The starting design is a 63-residue minibinder that lays two helices against a mostly helical surface of its target, a bacterial DUF4143 domain-containing protein, or possibly one domain of it. All structures and binding outcomes here come from a predictive model, and none has been measured.

Target: MYPVDTGLIALFDRSGKANAGHALETAVLHELHRRGAKVNYVHTEGGFEVDFLARGVDGEQTLIQVCAELDNPATLAREVRALQDAACTWPQAALQLITLSAPPAGSVPAGVALYLAADWLLLQESSGAV

Starting design: SEEQRRRIRETYRMFDEGMDMLRRMLRRVKREGTPDAPARIARIKAAVISLVFLLPAGLQAAQ

Predicted structure:
Amino acid sequence: MYPVDTGLIALFDRSGKANAGHALETAVLHELHRRGAKVNYVHTEGGFEVDFLARGVDGEQTLIQVCAELDNPATLAREVRALQDAACTWPQAALQLITLSAPPAGSVPAGVALYLAADWLLLQESSGAV
Amino acid sequence: SEEQRRRIRETYRMFDEGMDMLRRMLRRVKREGTPDAPARIARIKAAVISLVFLLPAGLQAAQ
């Protein structure tokens, strides 16, 4: 391995591996903005956090959790619980869970749409032909 | 710094251009409907994930 710059690049390499979830959150936020959505962070009164509340150009609301790995049942349960708690405040919002690592089939309750990150990012929106 | 902001903007531009290309490829693969479409779609999805990992570092340092 040839370091191109100072040791800063090596630190970013290690941080990049440790920050897979951050990279995915960044990609999702950027894509939401590309789609024209207005995006907020959510803190529920129950102490749960949801990464994004997105309001699209048509006023549709979506609550989005981004978690790189969901093959741990406890992690999955926590992410789903946060979405369900937030849905009490935004009952019209679609609930989405975006991940790199799909949990077992049937482990996500009805009402929560599970996406692999690549599938979510590749979705075709009907908002324009360009 | 201004140099850092420029590199960040370039990274996002590369991400957008890459995603646009991959979306076009996906549409073509689906229209063609060849027997190897699932394999081609899998490779497109892998490329999307590679683009995602460009965002946090701004550098391609994975070996």

On the binder's first helix, Y12, F15 and D16 gather around target H30, with D16 making a hydrogen bond to it. Binder M19 and L26 lean on target L122. Binder R23 pairs with target E31 and bonds to the backbone of target L121, while binder R27 bonds to target Q124.

On the second helix, binder I44, V48 and I49 cover the nonpolar patch of target A118, L121 and L122, and K45 forms a salt bridge with target D119. Binder V52, F53 and L55 lie across target A20, A23, T26 and A27. Every edit below is to the binder and is judged against the working design, the best so far.

The first variant, Q4R/V52M, is more likely to bind, by the model. Position 4 has no steady target contact with either side chain. M52 keeps the valine's contacts with target A23 and A27 and reaches on to L24 and L100. A longer, flexible side chain filling nonpolar space is the likely explanation, though neither edit is tested alone. Both enter the working design.

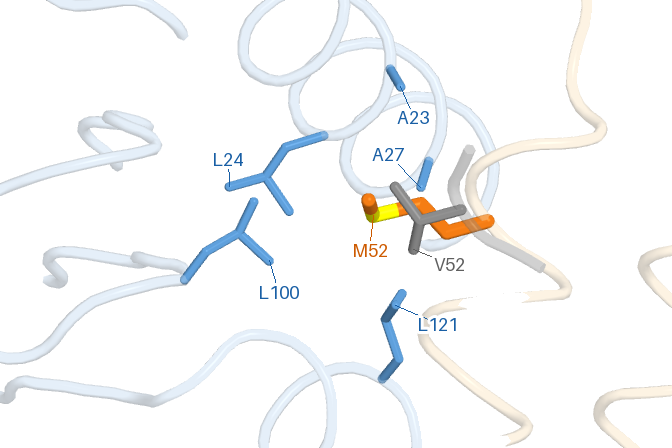
V52M beside target A23, L24, A27, L100 and L121, with the old side chain gray, the new one orange and target residues blue. These views use one predicted model apiece and draw its polar contacts as dashes; the description keeps to bonds found in a majority of the models.

Q60S leaves predicted binding about the same. Neither glutamine nor serine holds a contact from this spot near the binder's end. A contact between binder A57 and target H22, which appeared with the previous edits, disappears at no evident cost. The edit is not kept.

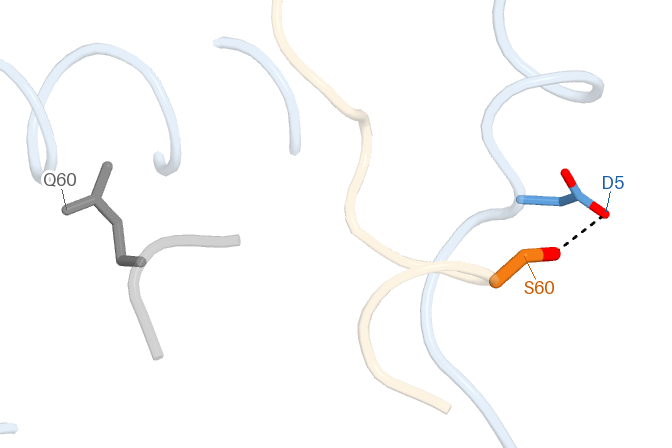
Q60S near target D5, with the old binder laid onto the new pose.

With G58S, the model sees no real change. The binder shifts, but serine finds no steady partner on the target, just as glycine had none. G58 stays.

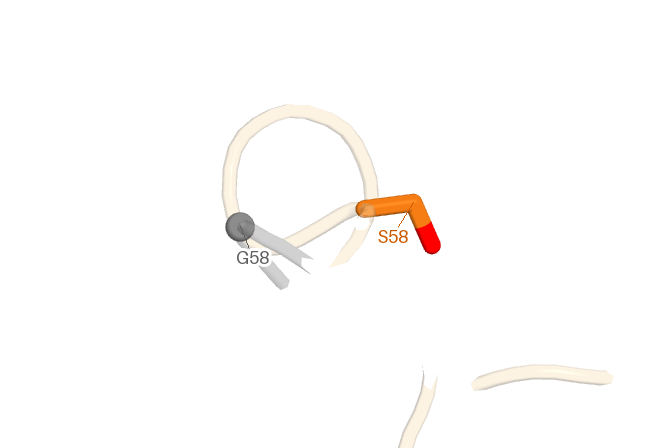
G58S, with the old binder laid onto the new pose and no target residue near enough to draw.

L22I/R23F is about as likely to bind as the working design, by the model. Binder position 22 only grazes target L122 either way. F23 gives up the arginine's salt bridge and backbone bond and rests against target L122, Q124 and E125. It also removes a positive charge from beside target R34, and in the shifted pose binder R27 pairs with E125. These gains and losses may cancel, and neither edit is kept.

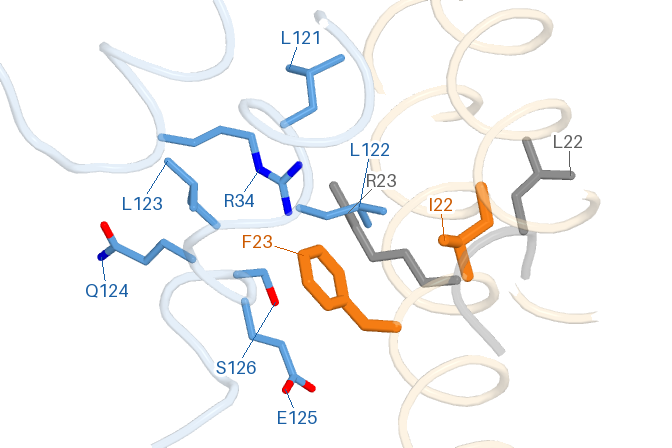
L22I/R23F with target R34 and the stretch from L121 to S126.

For K45Y/F53Y, predicted binding is much weaker. The model cannot place the binder with confidence, so there are no new contacts to read. Tyrosine cannot reproduce the charge pairing of K45 with target D119, and at position 53 it adds a hydroxyl to a ring that lay on target A20 and A23. Either could be responsible, and both are discarded.

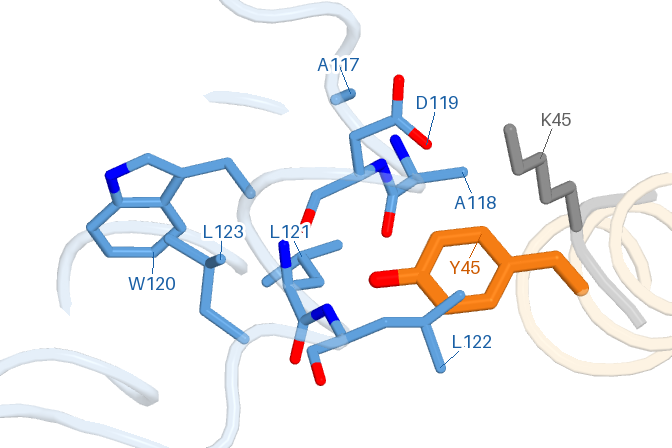
K45Y near target A118, D119 and L122, with the variant laid onto the earlier design's pose.

L26Y/Q60N makes no clear difference to predicted binding. Binder Y26 leans on target L122 as the leucine did, so the larger ring seems to fit without adding anything. Position 60 still has no steady contact. The working design stands.

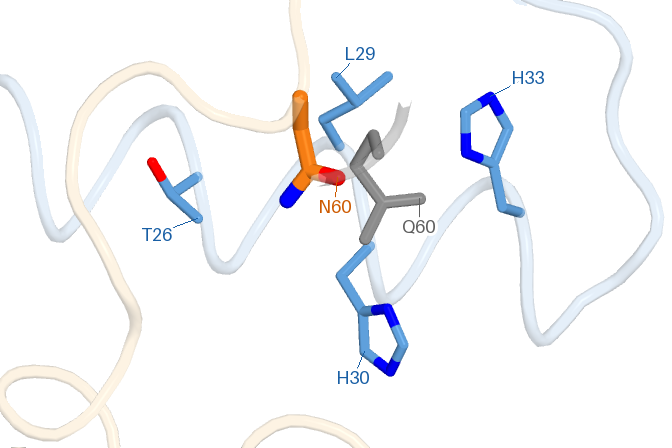
Q60N with target T26, L29, H30 and H33.

R23L/Q60N is less likely to bind, by the model. L23 still touches target L122 and Q124 but lacks the arginine's polar bonds, and as the pose shifts, binder I44 comes off L122. Since Q60N was tolerated in the last variant, the leucine is the stronger suspect. Yet F23 lost the same bonds without penalty, so their loss is not the whole explanation. Both edits are dropped.

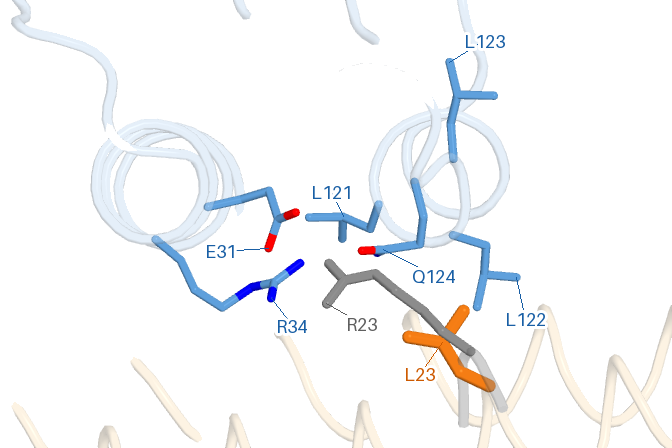
R23L with target E31, R34 and L121 to Q124.

Predicted binding holds steady with L22K/R27A. Binder K22 only brushes target L122, and alanine at position 27 loses the hydrogen bond to target Q124. That bond appears dispensable, as exposed bonds that compete with water often are. Neither edit is adopted.

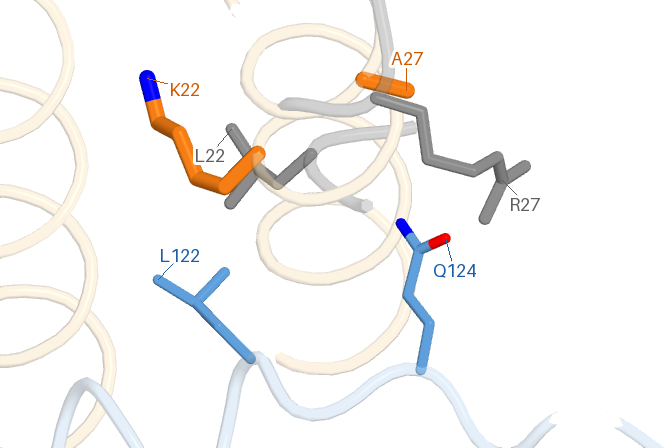
L22K/R27A beside target L122 and Q124.

R27F/K45H also comes out level in predicted binding. Binder F27 makes no steady contact. H45 stays against target A118 and replaces the salt bridge to D119 with a hydrogen bond, in a shifted pose. This suggests that a polar partner can satisfy D119 without a full positive charge. The working design keeps R27 and K45.

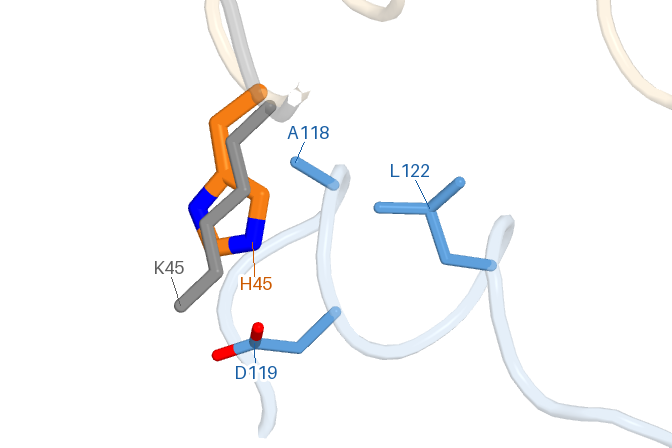
K45H with target A118, D119 and L122.

By the model, L22Y/R23H is neither more nor less likely to bind. Binder Y22 has no steady hold on the target. H23 loses the bridge to target E31 but touches L122 and E125 and bonds to the backbone of Q124. The pose shifts, and binder R27 again pairs with target E125, which may compensate as it seemed to with F23. Neither edit goes forward.

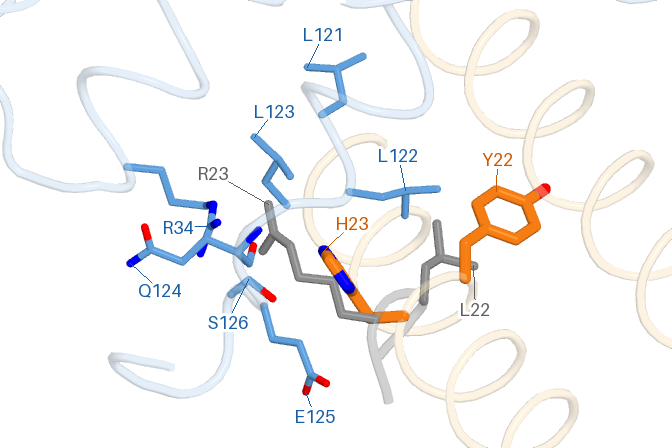
L22Y/R23H with target R34 and L121 to S126.

F53R/A57G leaves predicted binding essentially unchanged. R53 abandons the phenylalanine's contacts with target A20 and A23, and G57 only skims target N19, H22 and A23 in a shifted pose. Losing an aromatic contact might be expected to hurt, and the contacts do not show why it is tolerated. The pair is set aside.

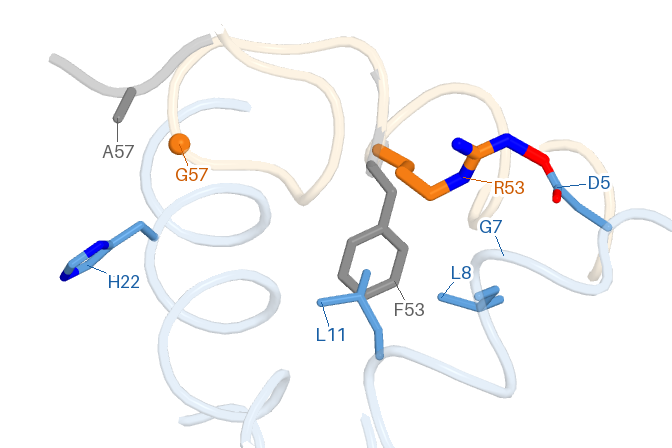
F53R/A57G near target D5, L8, L11 and H22, with the old binder laid onto the new pose.

D16E/M19F is far less likely to bind, by the model. E16 keeps the hydrogen bond to target H30 and also reaches R34. Binder F19, however, hardly meets target L121, where methionine lay against both L121 and L122. The pose shifts and binder L55 leaves target A27. A rigid ring may fit poorly where a flexible chain sat, although the longer E16 could contribute too. Both are rejected.

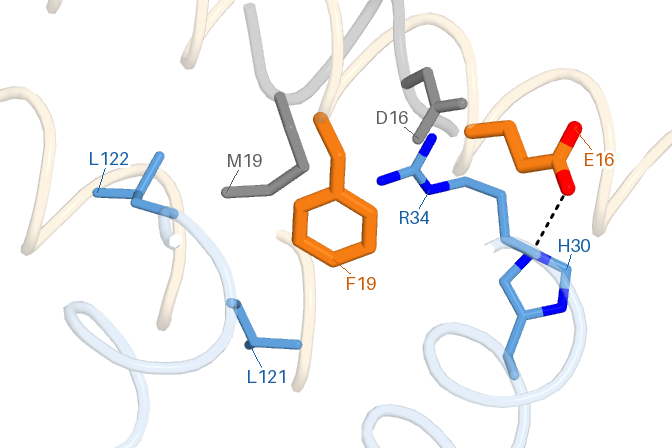
D16E/M19F with target H30, R34, L121 and L122.

G58D has little effect on predicted binding. Like serine before it, aspartate makes no steady contact here, so its charge has no evident partner. It is not kept.

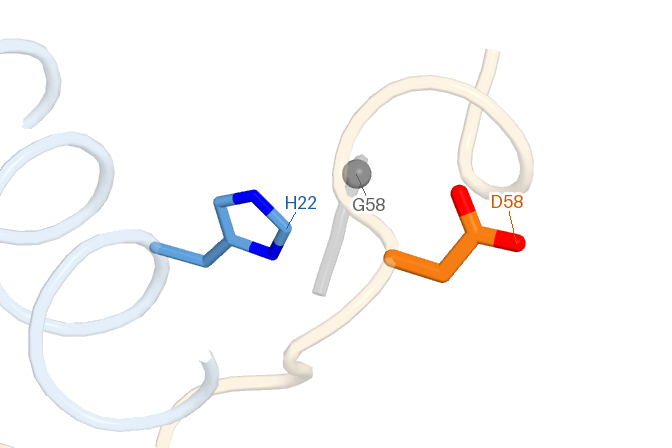
G58D near target H22.

With V48K, predicted binding becomes much weaker. The valine sits against target A118, L121 and L122, and with lysine the model finds no reliable placement for the binder. Burying a long, charged side chain in this nonpolar patch is probably too costly. V48 remains.

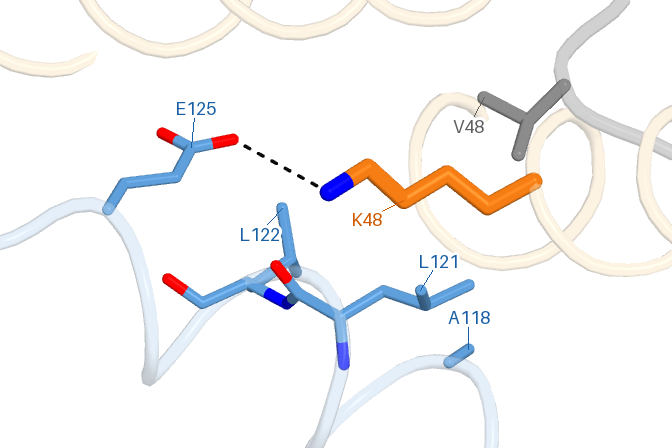
V48K with target A118, L121, L122 and E125.

The model rates I44V/V48I less likely to bind. I48 touches the same target residues as the valine did, while the shorter V44 no longer reaches target L122, and the pose shifts. Lost coverage of L122 or crowding by the larger I48 could explain the result, and this variant cannot separate them. Both edits are dropped.

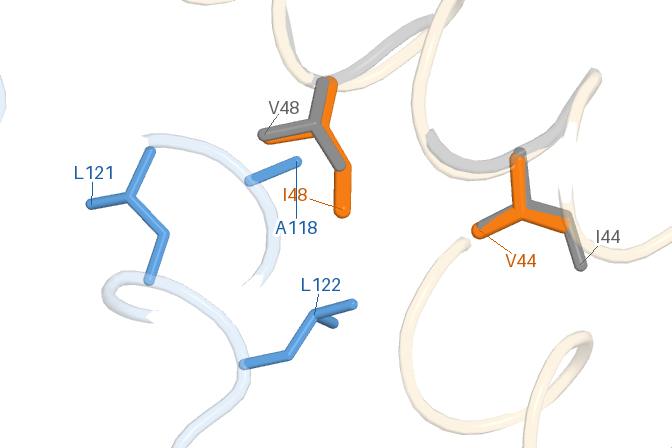
I44V/V48I against target A118, L121 and L122, with the old binder laid onto the new pose.

P56H makes predicted binding stronger. The proline only grazed target T26, whereas histidine settles against target N19, H22 and A23. Its polar ring plausibly suits this partly polar surface, and removing proline may also ease the binder's helix. Binder Y12 loses touch with target T26 and binder A57 with target H22, but the trade is favorable. H56 joins the working design.

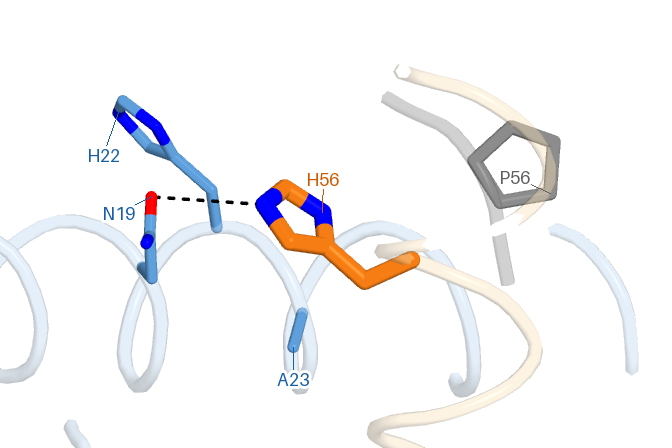
P56H with target N19, H22 and A23.

M19L is about as likely to bind as the new working design, by the model. Leucine keeps the contact with target L121 and loses the one with L122. Together with the F19 variant, this hints that an aliphatic side chain seated on L121 is enough. Binder M19 stays.

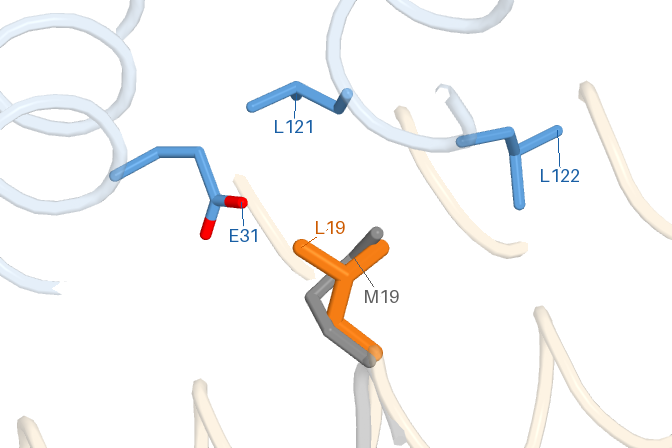
M19L with target E31, L121 and L122.

K45M gives much weaker predicted binding. Methionine touches target L100, A117, A118 and L121, but offers D119 no polar partner. The binder shifts, its K30 takes over the pairing with D119, and its M19 and R23 lose their contacts with target L122 and the L121 backbone, respectively. Since histidine was tolerated, a well-placed polar link from position 45 seems to hold the pose. Tyrosine may have been unable to supply one. The edit is rejected.

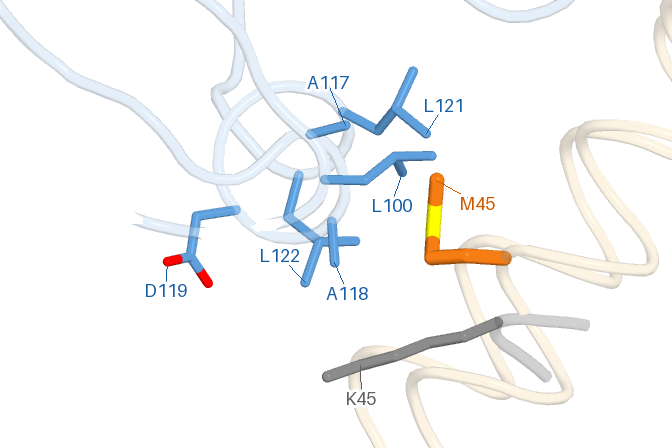
K45M with target L100, A117, A118, D119, L121 and L122.

F53L brings no appreciable change in predicted binding. Leucine only just reaches target A20 and A23, on which the ring rested. As with R53, loosening this contact seems to cost little. F53 is retained.

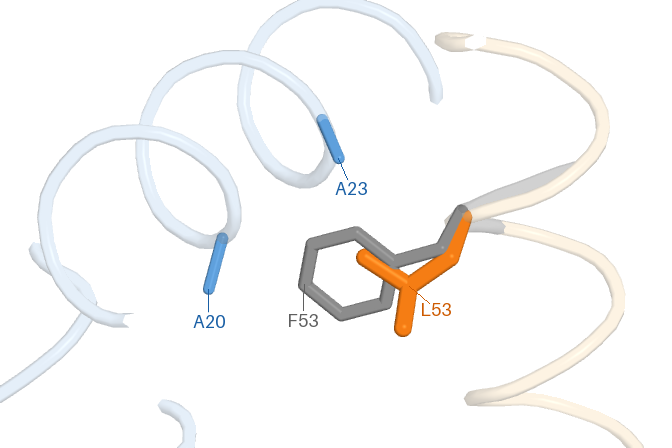
F53L near target A20 and A23, with the old binder laid onto the new pose.

The best design overall is Q4R/V52M/P56H. By the model, it is far more likely to bind than the starting design, and its interface is predicted with confidence.

Final design: SEERRRRIRETYRMFDEGMDMLRRMLRRVKREGTPDAPARIARIKAAVISLMFLLHAGLQAAQ

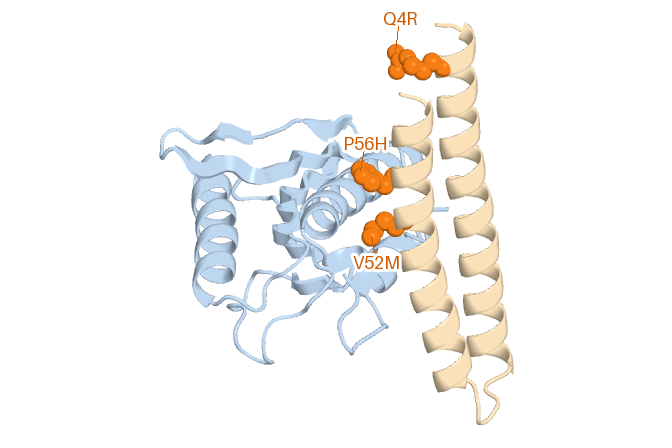
The final complex, with the target pale blue, the binder pale orange and the side chains that differ from the start as orange spheres.

Against this target, the predictions favor close nonpolar coverage of its A118, L121 and L122, supplied by binder V48 and I44 and an aliphatic residue at position 19. Beside that patch, binder position 45 does best with a partner for target D119, either lysine or histidine. Further along, the predictions favor histidine at binder position 56 against target N19, H22 and A23, and probably methionine at 52, reaching target L24 and L100. Binder Y12, F15 and D16 cover target H30, though none was tested alone. Position 23 accepts arginine, or an aromatic ring in a shifted pose.

The clearest things to avoid are lysine at binder position 48 and a nonpolar replacement for K45. The combinations K45Y/F53Y, D16E/M19F, I44V/V48I and R23L/Q60N are also disfavored. Binder positions 22, 26, 27, 53, 57, 58 and 60 tolerate some substitution, but nothing tried there strengthens predicted binding.